# A nanobody against a DUF4180 domain-containing protein from Treponemataceae

Target: METREFNIQGIRILEILDEDLILNGPQDLLDIVSDYSIKRIVFRKEQITGDFFDLSTGLAGEILQKASNYKLYIGIVGDFENLESKSLRDFIWESNQTRQIVFKKTVKEVLRAFVK

Starting nanobody: QVQLQESGGGLVQAGGSLRLSCAASGSTSSIFQVGWYRQAPGKLRELVAAIFRSGEPVYADSVKGRFTISRDNAKNTVYLQMNSLKAEDTAVYYCNAWSFISGGVDFYWGQGTQVTVSS

Folding the sequences together gives this model.
Amino acid sequence: METREFNIQGIRILEILDEDLILNGPQDLLDIVSDYSIKRIVFRKEQITGDFFDLSTGLAGEILQKASNYKLYIGIVGDFENLESKSLRDFIWESNQTRQIVFKKTVKEVLRAFVK
Amino acid sequence: QVQLQESGGGLVQAGGSLRLSCAASGSTSSIFQVGWYRQAPGKLRELVAAIFRSGEPVYADSVKGRFTISRDNAKNTVYLQMNSLKAEDTAVYYCNAWSFISGGVDFYWGQGTQVTVSS
């Protein structure tokens, strides 16, 4: 799997570069963390199954619960403006305030959130 | 800390109705979402319905049109009205809450309530 590692102020962050990777569930997240021994992971929006962004599937909750339990940091890079679901917009806004699970336009913004 | 207590489970005939309650206590002001999950023997736990802070509900496809989630903010209680029950609805039903806090997200679970639908 293609990846890039950052080390910023002693904090290790893994960016997933493999465009064919799709995160389909919480086990996929845990496998990446185990394989790389890094707890801060950056994905592109296109590397996340669409079911994550459909809150009725429950997938966002399952993934966030694993992130909470294992103290993982997840950054998702993509365009999150003009989402039609109010609950999804509220979810993204609240999650961004945590700096633990963040949705940003650029990798640089995710890296900034993870180290601040 | 948030504590969740489910009630209202039991035995009901197919086609019948039950109403589940989830009473929340403790630091409830930070709750973003309260949801109902269910788990049948040998199956993975699945989302059934959730209600967000905004009041917007979501439902799994398998229960749309039969189940209704609602909230009474004065009682810090979320209800799941289950109508037209089927044998496949038999499961332990768990209440779950998300809270966004400084530095992360917290999840809380009730102990569960059994719903059994007889044919």

The site is mostly helical. On the target it takes in L55 and S56, a stretch from G61 to S68 and another from K86 to T98, with strand residue Y73 and loop residue Q100 nearby. The nanobody meets it with all three CDR loops and some framework. Numbering runs sequentially along each chain and follows no antibody scheme.

All structures and outcomes here come from a structural model, so they are plausible predictions that no experiment has checked. Each step makes replacements in the parent, the best nanobody so far, and is judged against it.

## CDR3 and the helix around target E94

Step 1. What does I101T do in CDR3?

Result: the modelled interface improves, and T101 is carried forward. Both isoleucine and threonine only graze target T98, so the contacts do not explain the gain. A smaller, polar side chain may suit this peripheral spot.

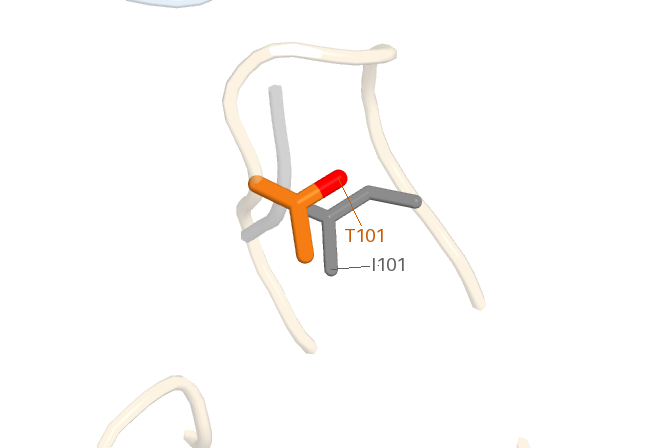
I101T, with no target residue near enough to draw; close-ups show the old side chain in gray, the new in orange and target residues in blue. Only one of the repeated predictions is pictured each time, with dashes for its possible hydrogen bonds; only those that persist from model to model count as bonds in the text.

Step 2. How does F32M/E56G fare, across CDR1 and CDR2?

Result: the modelled interface improves, and both replacements join the parent. Flexible M32 lies against target D90, F91 and E94, as the phenylalanine did. G56 hydrogen-bonds to target S87 through its backbone, taking over from the glutamate, while binder S54 gains hydrogen bonds to target D90. Removing a negative charge near that aspartate may help, but neither replacement is tested alone.

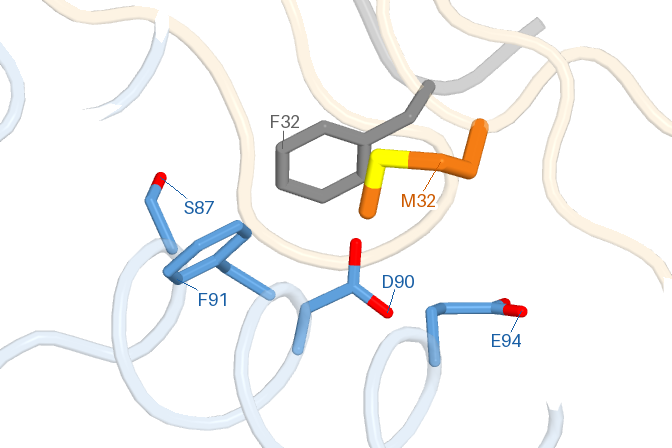
F32M beside target S87, D90, F91 and E94.

## CDR2 and the flanks of CDR3

Step 3. What follows from R53N/V105G, in CDR2 and CDR3?

Result: the modelled interface deteriorates sharply, with no reliable binding position found. In the parent, R53 forms a salt bridge with target E94, which neutral asparagine cannot make. V105 rests against target S68, T98 and I101, and glycine has no side chain to do so. Either loss could be responsible.

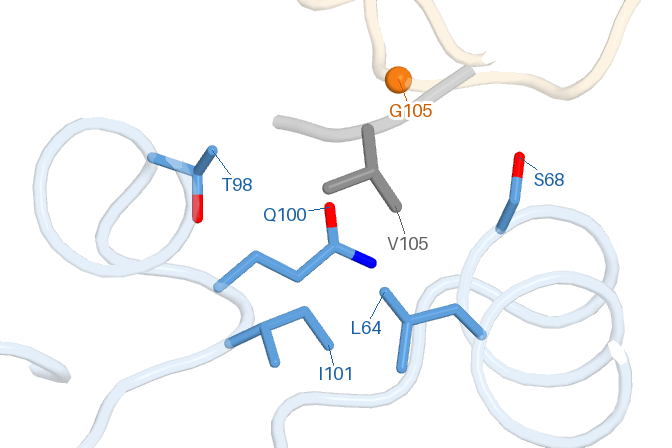
V105G, laid onto the parent's pose, with target L64, S68, T98, Q100 and I101.

Step 4. And W98N/F107L, on either side of CDR3?

Result: the modelled interface is far poorer, and the nanobody cannot be placed with confidence. The parent's W98 covers target G61 and F91, and F107 covers target G61, L64 and Q65. A glycine leaves a helix surface open to a flat ring, so removing both rings probably leaves this patch unfilled.

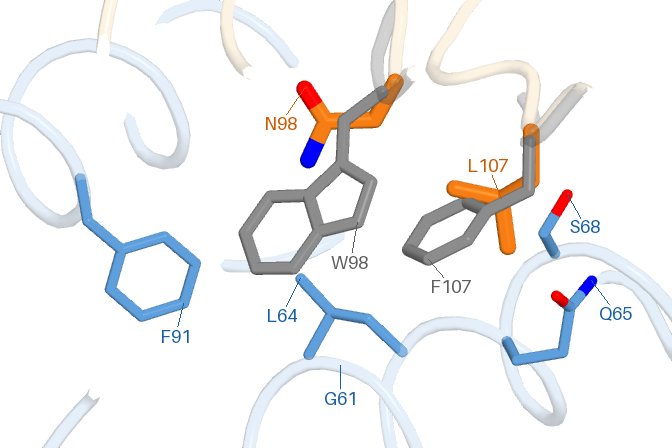
W98N/F107L, laid onto the parent's pose, with target G61, L64, Q65, S68 and F91.

Step 5. What comes of G55S in CDR2?

Result: the modelled interface is essentially unchanged, and the parent stays. The glycine's backbone bonded to target S87. Serine touches target K86 and S87 and hydrogen-bonds to S87 and D90, but binder S54 loses its own bonds to target D90. The gains and losses seem to cancel.

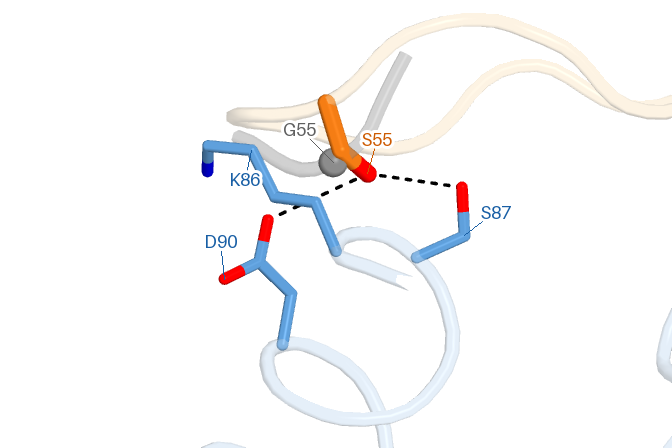
G55S with target K86, S87 and D90.

Step 6. How does CDR3 take F107W?

Result: the modelled interface deteriorates severely, and no dependable pose emerges. This replacement comes alone, so it accounts for the outcome. Phenylalanine fits against target G61, L64 and Q65, where tryptophan's double ring is presumably too large or the wrong shape.

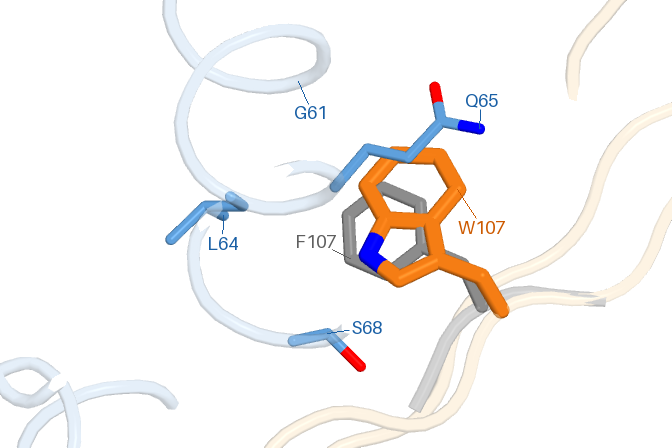
F107W with target G61, L64, Q65 and S68.

Step 7. What about the CDR2 neighbours F52A/R53I?

Result: a steep deterioration of the modelled interface leaves the pose uncertain. F52 had bridged target L55 and S87, which alanine is probably too short to do. Isoleucine also lacks the charge that paired R53 with target E94. Their shares of the damage cannot be separated.

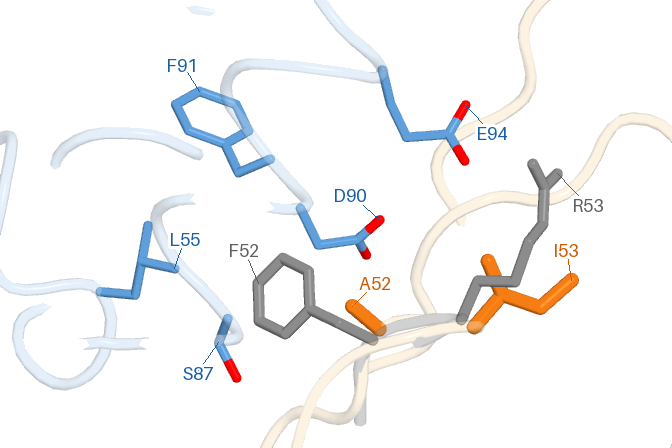
F52A/R53I, laid onto the parent's pose, with target L55, S87, D90, F91 and E94.

## CDR2 and the middle of CDR3

Step 8. What does G56A/Y59S do to CDR2?

Result: the modelled interface deteriorates greatly. Alanine touches target S87 but loses the glycine's backbone hydrogen bond to it, and binder S54 loses its backbone bond to target D90. Position 59 only brushes target S56 with either side chain. The loop may favor glycine's freedom, though the tyrosine could also support the nanobody's own structure.

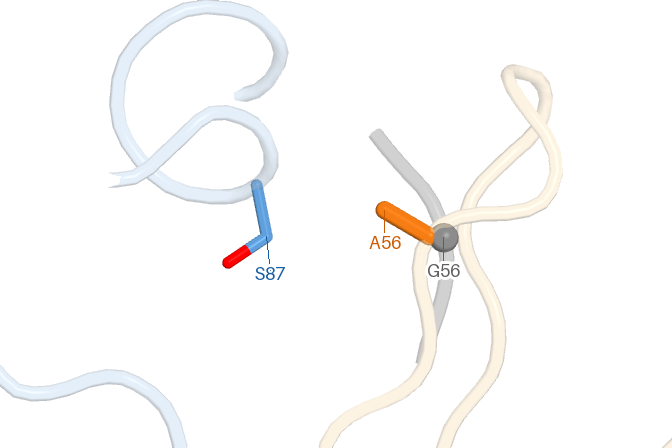
G56A beside target S87.

Step 9. How does G104R/D106N play out in CDR3?

Result: the modelled interface deteriorates. Before and after, position 104 skims target T98 and Q100, and position 106 skims target S68. Binder G103 gains a backbone hydrogen bond to target T98, but V105 loses its packing against target S68 and I101. The loop appears to shift unhelpfully.

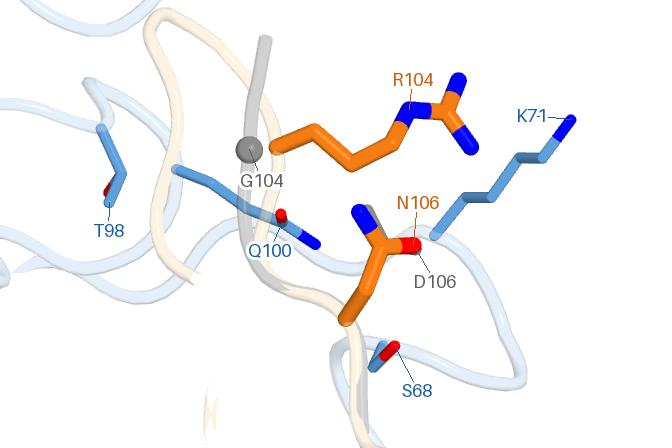
G104R/D106N with target S68, K71, T98 and Q100.

Step 10. Where does R53K/G56R take CDR2?

Result: the modelled interface deteriorates badly, and the nanobody adopts a different pose. K53 keeps the positive charge but loses the salt bridge to target E94, ending up just within reach of target Q65. Position 56 leaves target S87, and its arginine bonds to target Y73 and Q100. These new contacts evidently do not compensate.

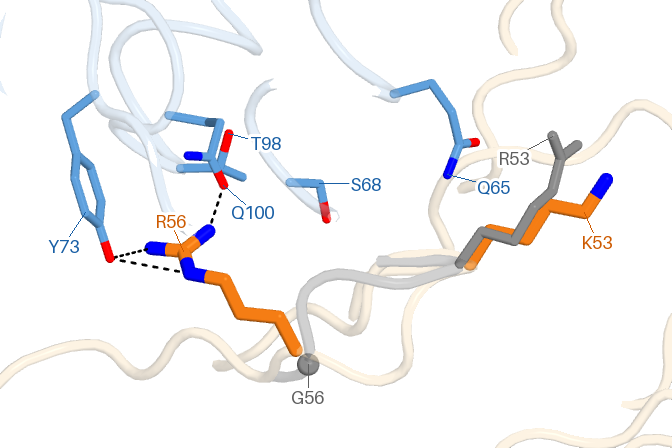
R53K/G56R, with the parent laid onto the new pose, near target Q65, S68, Y73, T98 and Q100.

Step 11. What happens with F52Q/T101A, in CDR2 and CDR3?

Result: the modelled interface is much worse, with no trustworthy placement. T101 was only on the fringe of target Q97 and T98, whereas F52 lay against target L55 and S87. Losing the ring is the likelier cause, in line with step 7, though neither step isolates it.

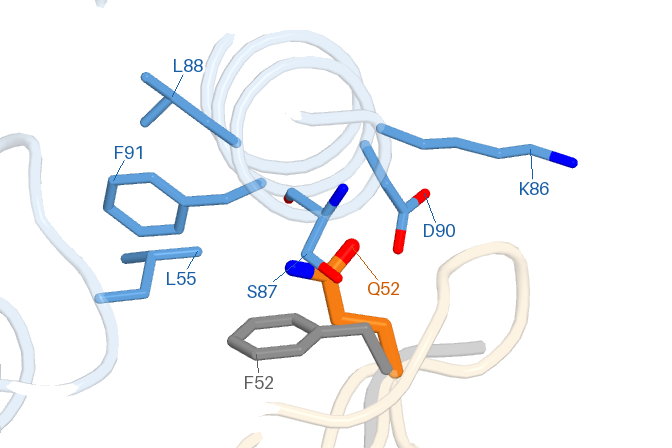
F52Q, laid onto the parent's pose, with target L55, K86, S87, L88, D90 and F91.

Step 12. And V58A/G104L, in the same two loops?

Result: the modelled interface deteriorates markedly. V58 sat against target L55 and S56, while alanine scarcely reaches L55. L104 makes only glancing contact with target Y73 and Q100, and binder F100 loses target L64 and F91. Hydrophobic packing thins in both loops, which may explain the drop.

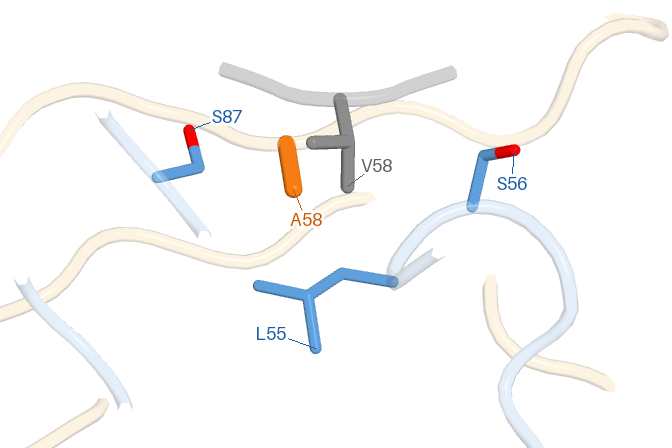
V58A with target L55, S56 and S87.

## The rim of the interface and the aromatic positions

Step 13. What does D106T/F107W bring to CDR3?

Result: the modelled interface again deteriorates severely, leaving no credible pose. D106 had little contact with target S68, while F107 sat on target G61, L64 and Q65. Tryptophan alone had this effect in step 6, and the threonine does not rescue it.

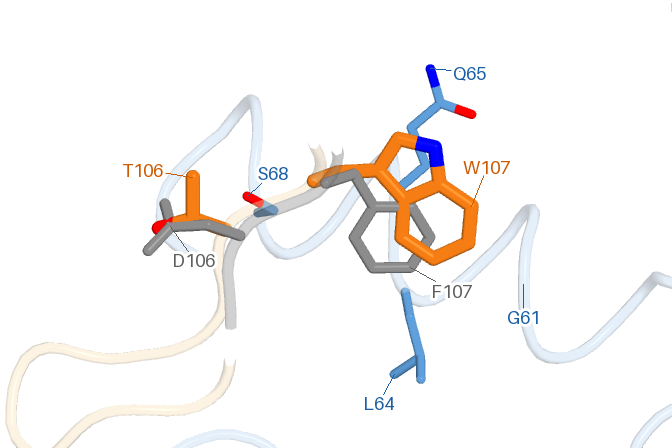
D106T/F107W with target G61, L64, Q65 and S68.

Step 14. What is the effect of Y59F in CDR2?

Result: the modelled interface holds about level, and the parent is kept. Either ring just grazes target S56, so the hydroxyl seems dispensable. Binder S54 loses its backbone bond to target D90 here too, so that loss alone is a weak explanation for deterioration elsewhere.

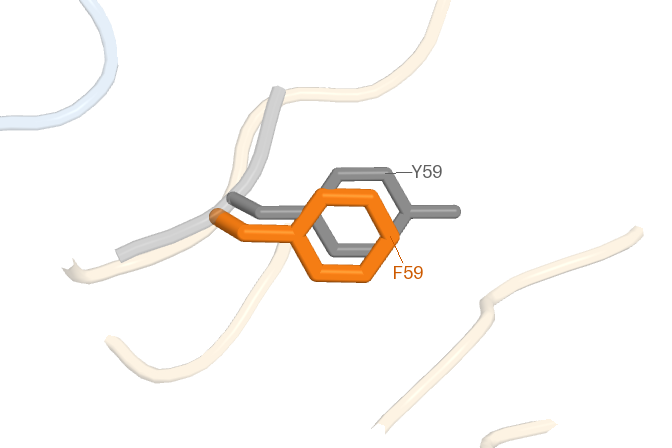
Y59F, with no target residue close enough to draw.

Step 15. How does M32Q/Y59F fare, in CDR1 and CDR2?

Result: the modelled interface deteriorates. Methionine touched target D90, F91 and E94, but glutamine keeps only E94, and binder V105 loses some packing. Since Y59F alone changes little, M32Q is the probable cause, suggesting that this position prefers a nonpolar side chain.

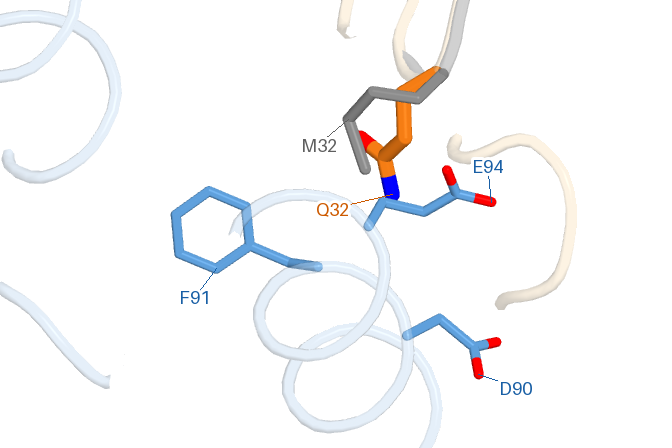
M32Q with target D90, F91 and E94.

Step 16. What about G104H in CDR3?

Result: here the modelled interface deteriorates. Like glycine, histidine hardly touches target T98 and Q100. Binder G103 gains its backbone bond to target T98, while V105 loses target I101. Every variant with a side chain at 104 fares worse, so glycine may be valued for the loop shape it allows.

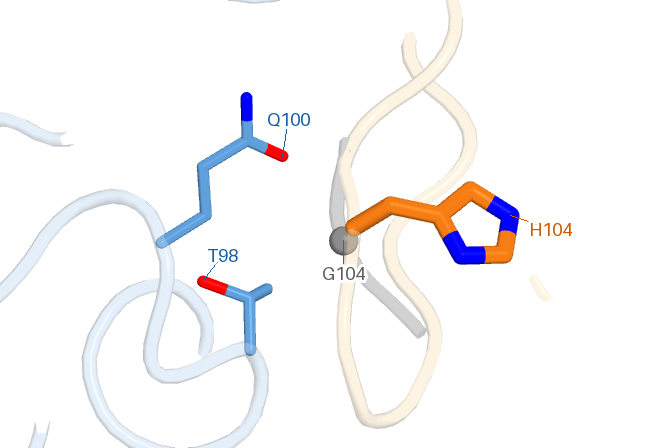
G104H with target T98 and Q100.

Step 17. What does P57I/F100H do, in CDR2 and CDR3?

Result: the modelled interface improves, and this becomes the parent. P57 had no steady contact, and isoleucine only brushes target S87. F100 touched target L64, F91, E94, S95 and T98, whereas the more polar histidine lies against Q97 and T98. Binder F52 now reaches target D90 and F91, and R53 packs against E94, although M32 loses target F91 and S54 its bonds to target D90. Removing proline may let CDR2 settle differently, but neither replacement can be credited alone.

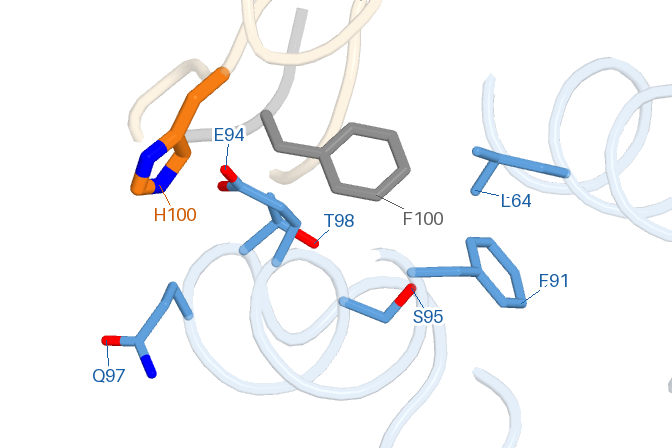
F100H with target L64, F91, E94, S95, Q97 and T98.

Step 18. What follows from I57S/F107H, in CDR2 and CDR3?

Result: the modelled interface deteriorates, so the parent stands. Position 57 remains marginal to target S87. H107 keeps target L64 and Q65 but loses the phenylalanine's contact with S68. A smaller, polar ring may cover this helix less well, though the serine could contribute.

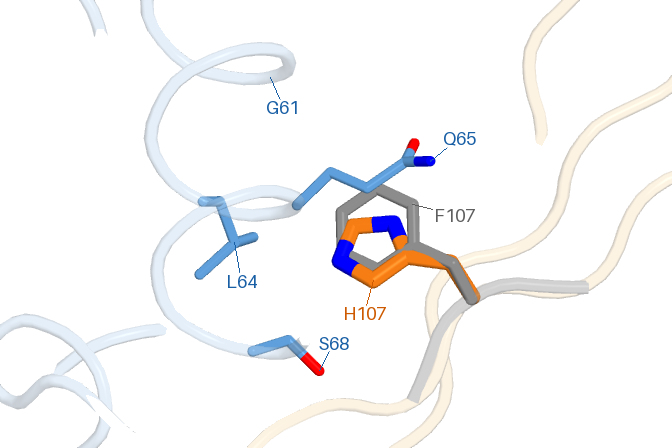
F107H with target G61, L64, Q65 and S68.

## What the target asks of a binder

The best design comes from step 17 and carries F32M/E56G/P57I/F100H/I101T. Its modelled interface is confidently placed and far better than the starting one.

Final nanobody: QVQLQESGGGLVQAGGSLRLSCAASGSTSSIMQVGWYRQAPGKLRELVAAIFRSGGIVYADSVKGRFTISRDNAKNTVYLQMNSLKAEDTAVYYCNAWSHTSGGVDFYWGQGTQVTVSS

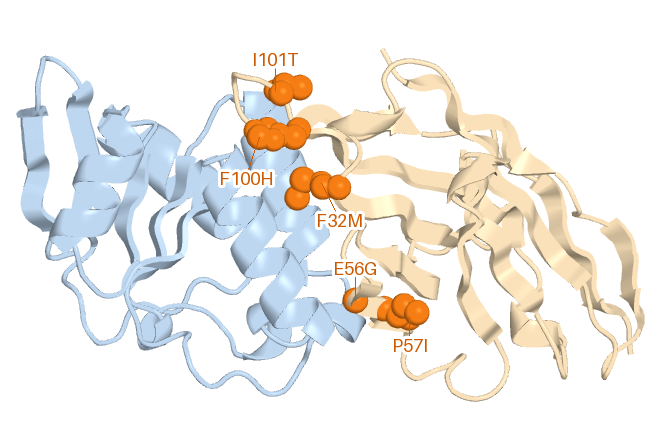
The final complex, with the target pale blue, the binder pale orange and side chains that differ from the start as orange spheres.

The predictions favor a hydrophobic core on the binder: F52 over target L55 and F91, W98 over target G61, L64 and F91, and F107 along target L64, Q65 and S68. Binder V58 and V105 extend this packing, framework L47 meets target S56 and G58, and R53 supplies the charge for target E94. Most of these assignments rest on contacts and paired replacements, with only F107 tested alone.

Around the core, the predictions favor methionine over glutamine at binder position 32, glycine at 56 and 104, threonine at 101, and I57 together with H100. Serine at 55 and phenylalanine at 59 are tolerated. They argue against enlarging F107, stripping the core's rings, giving up R53 or adding bulk at those glycines, and they give little reason to pursue extra hydrogen bonds at the expense of packing.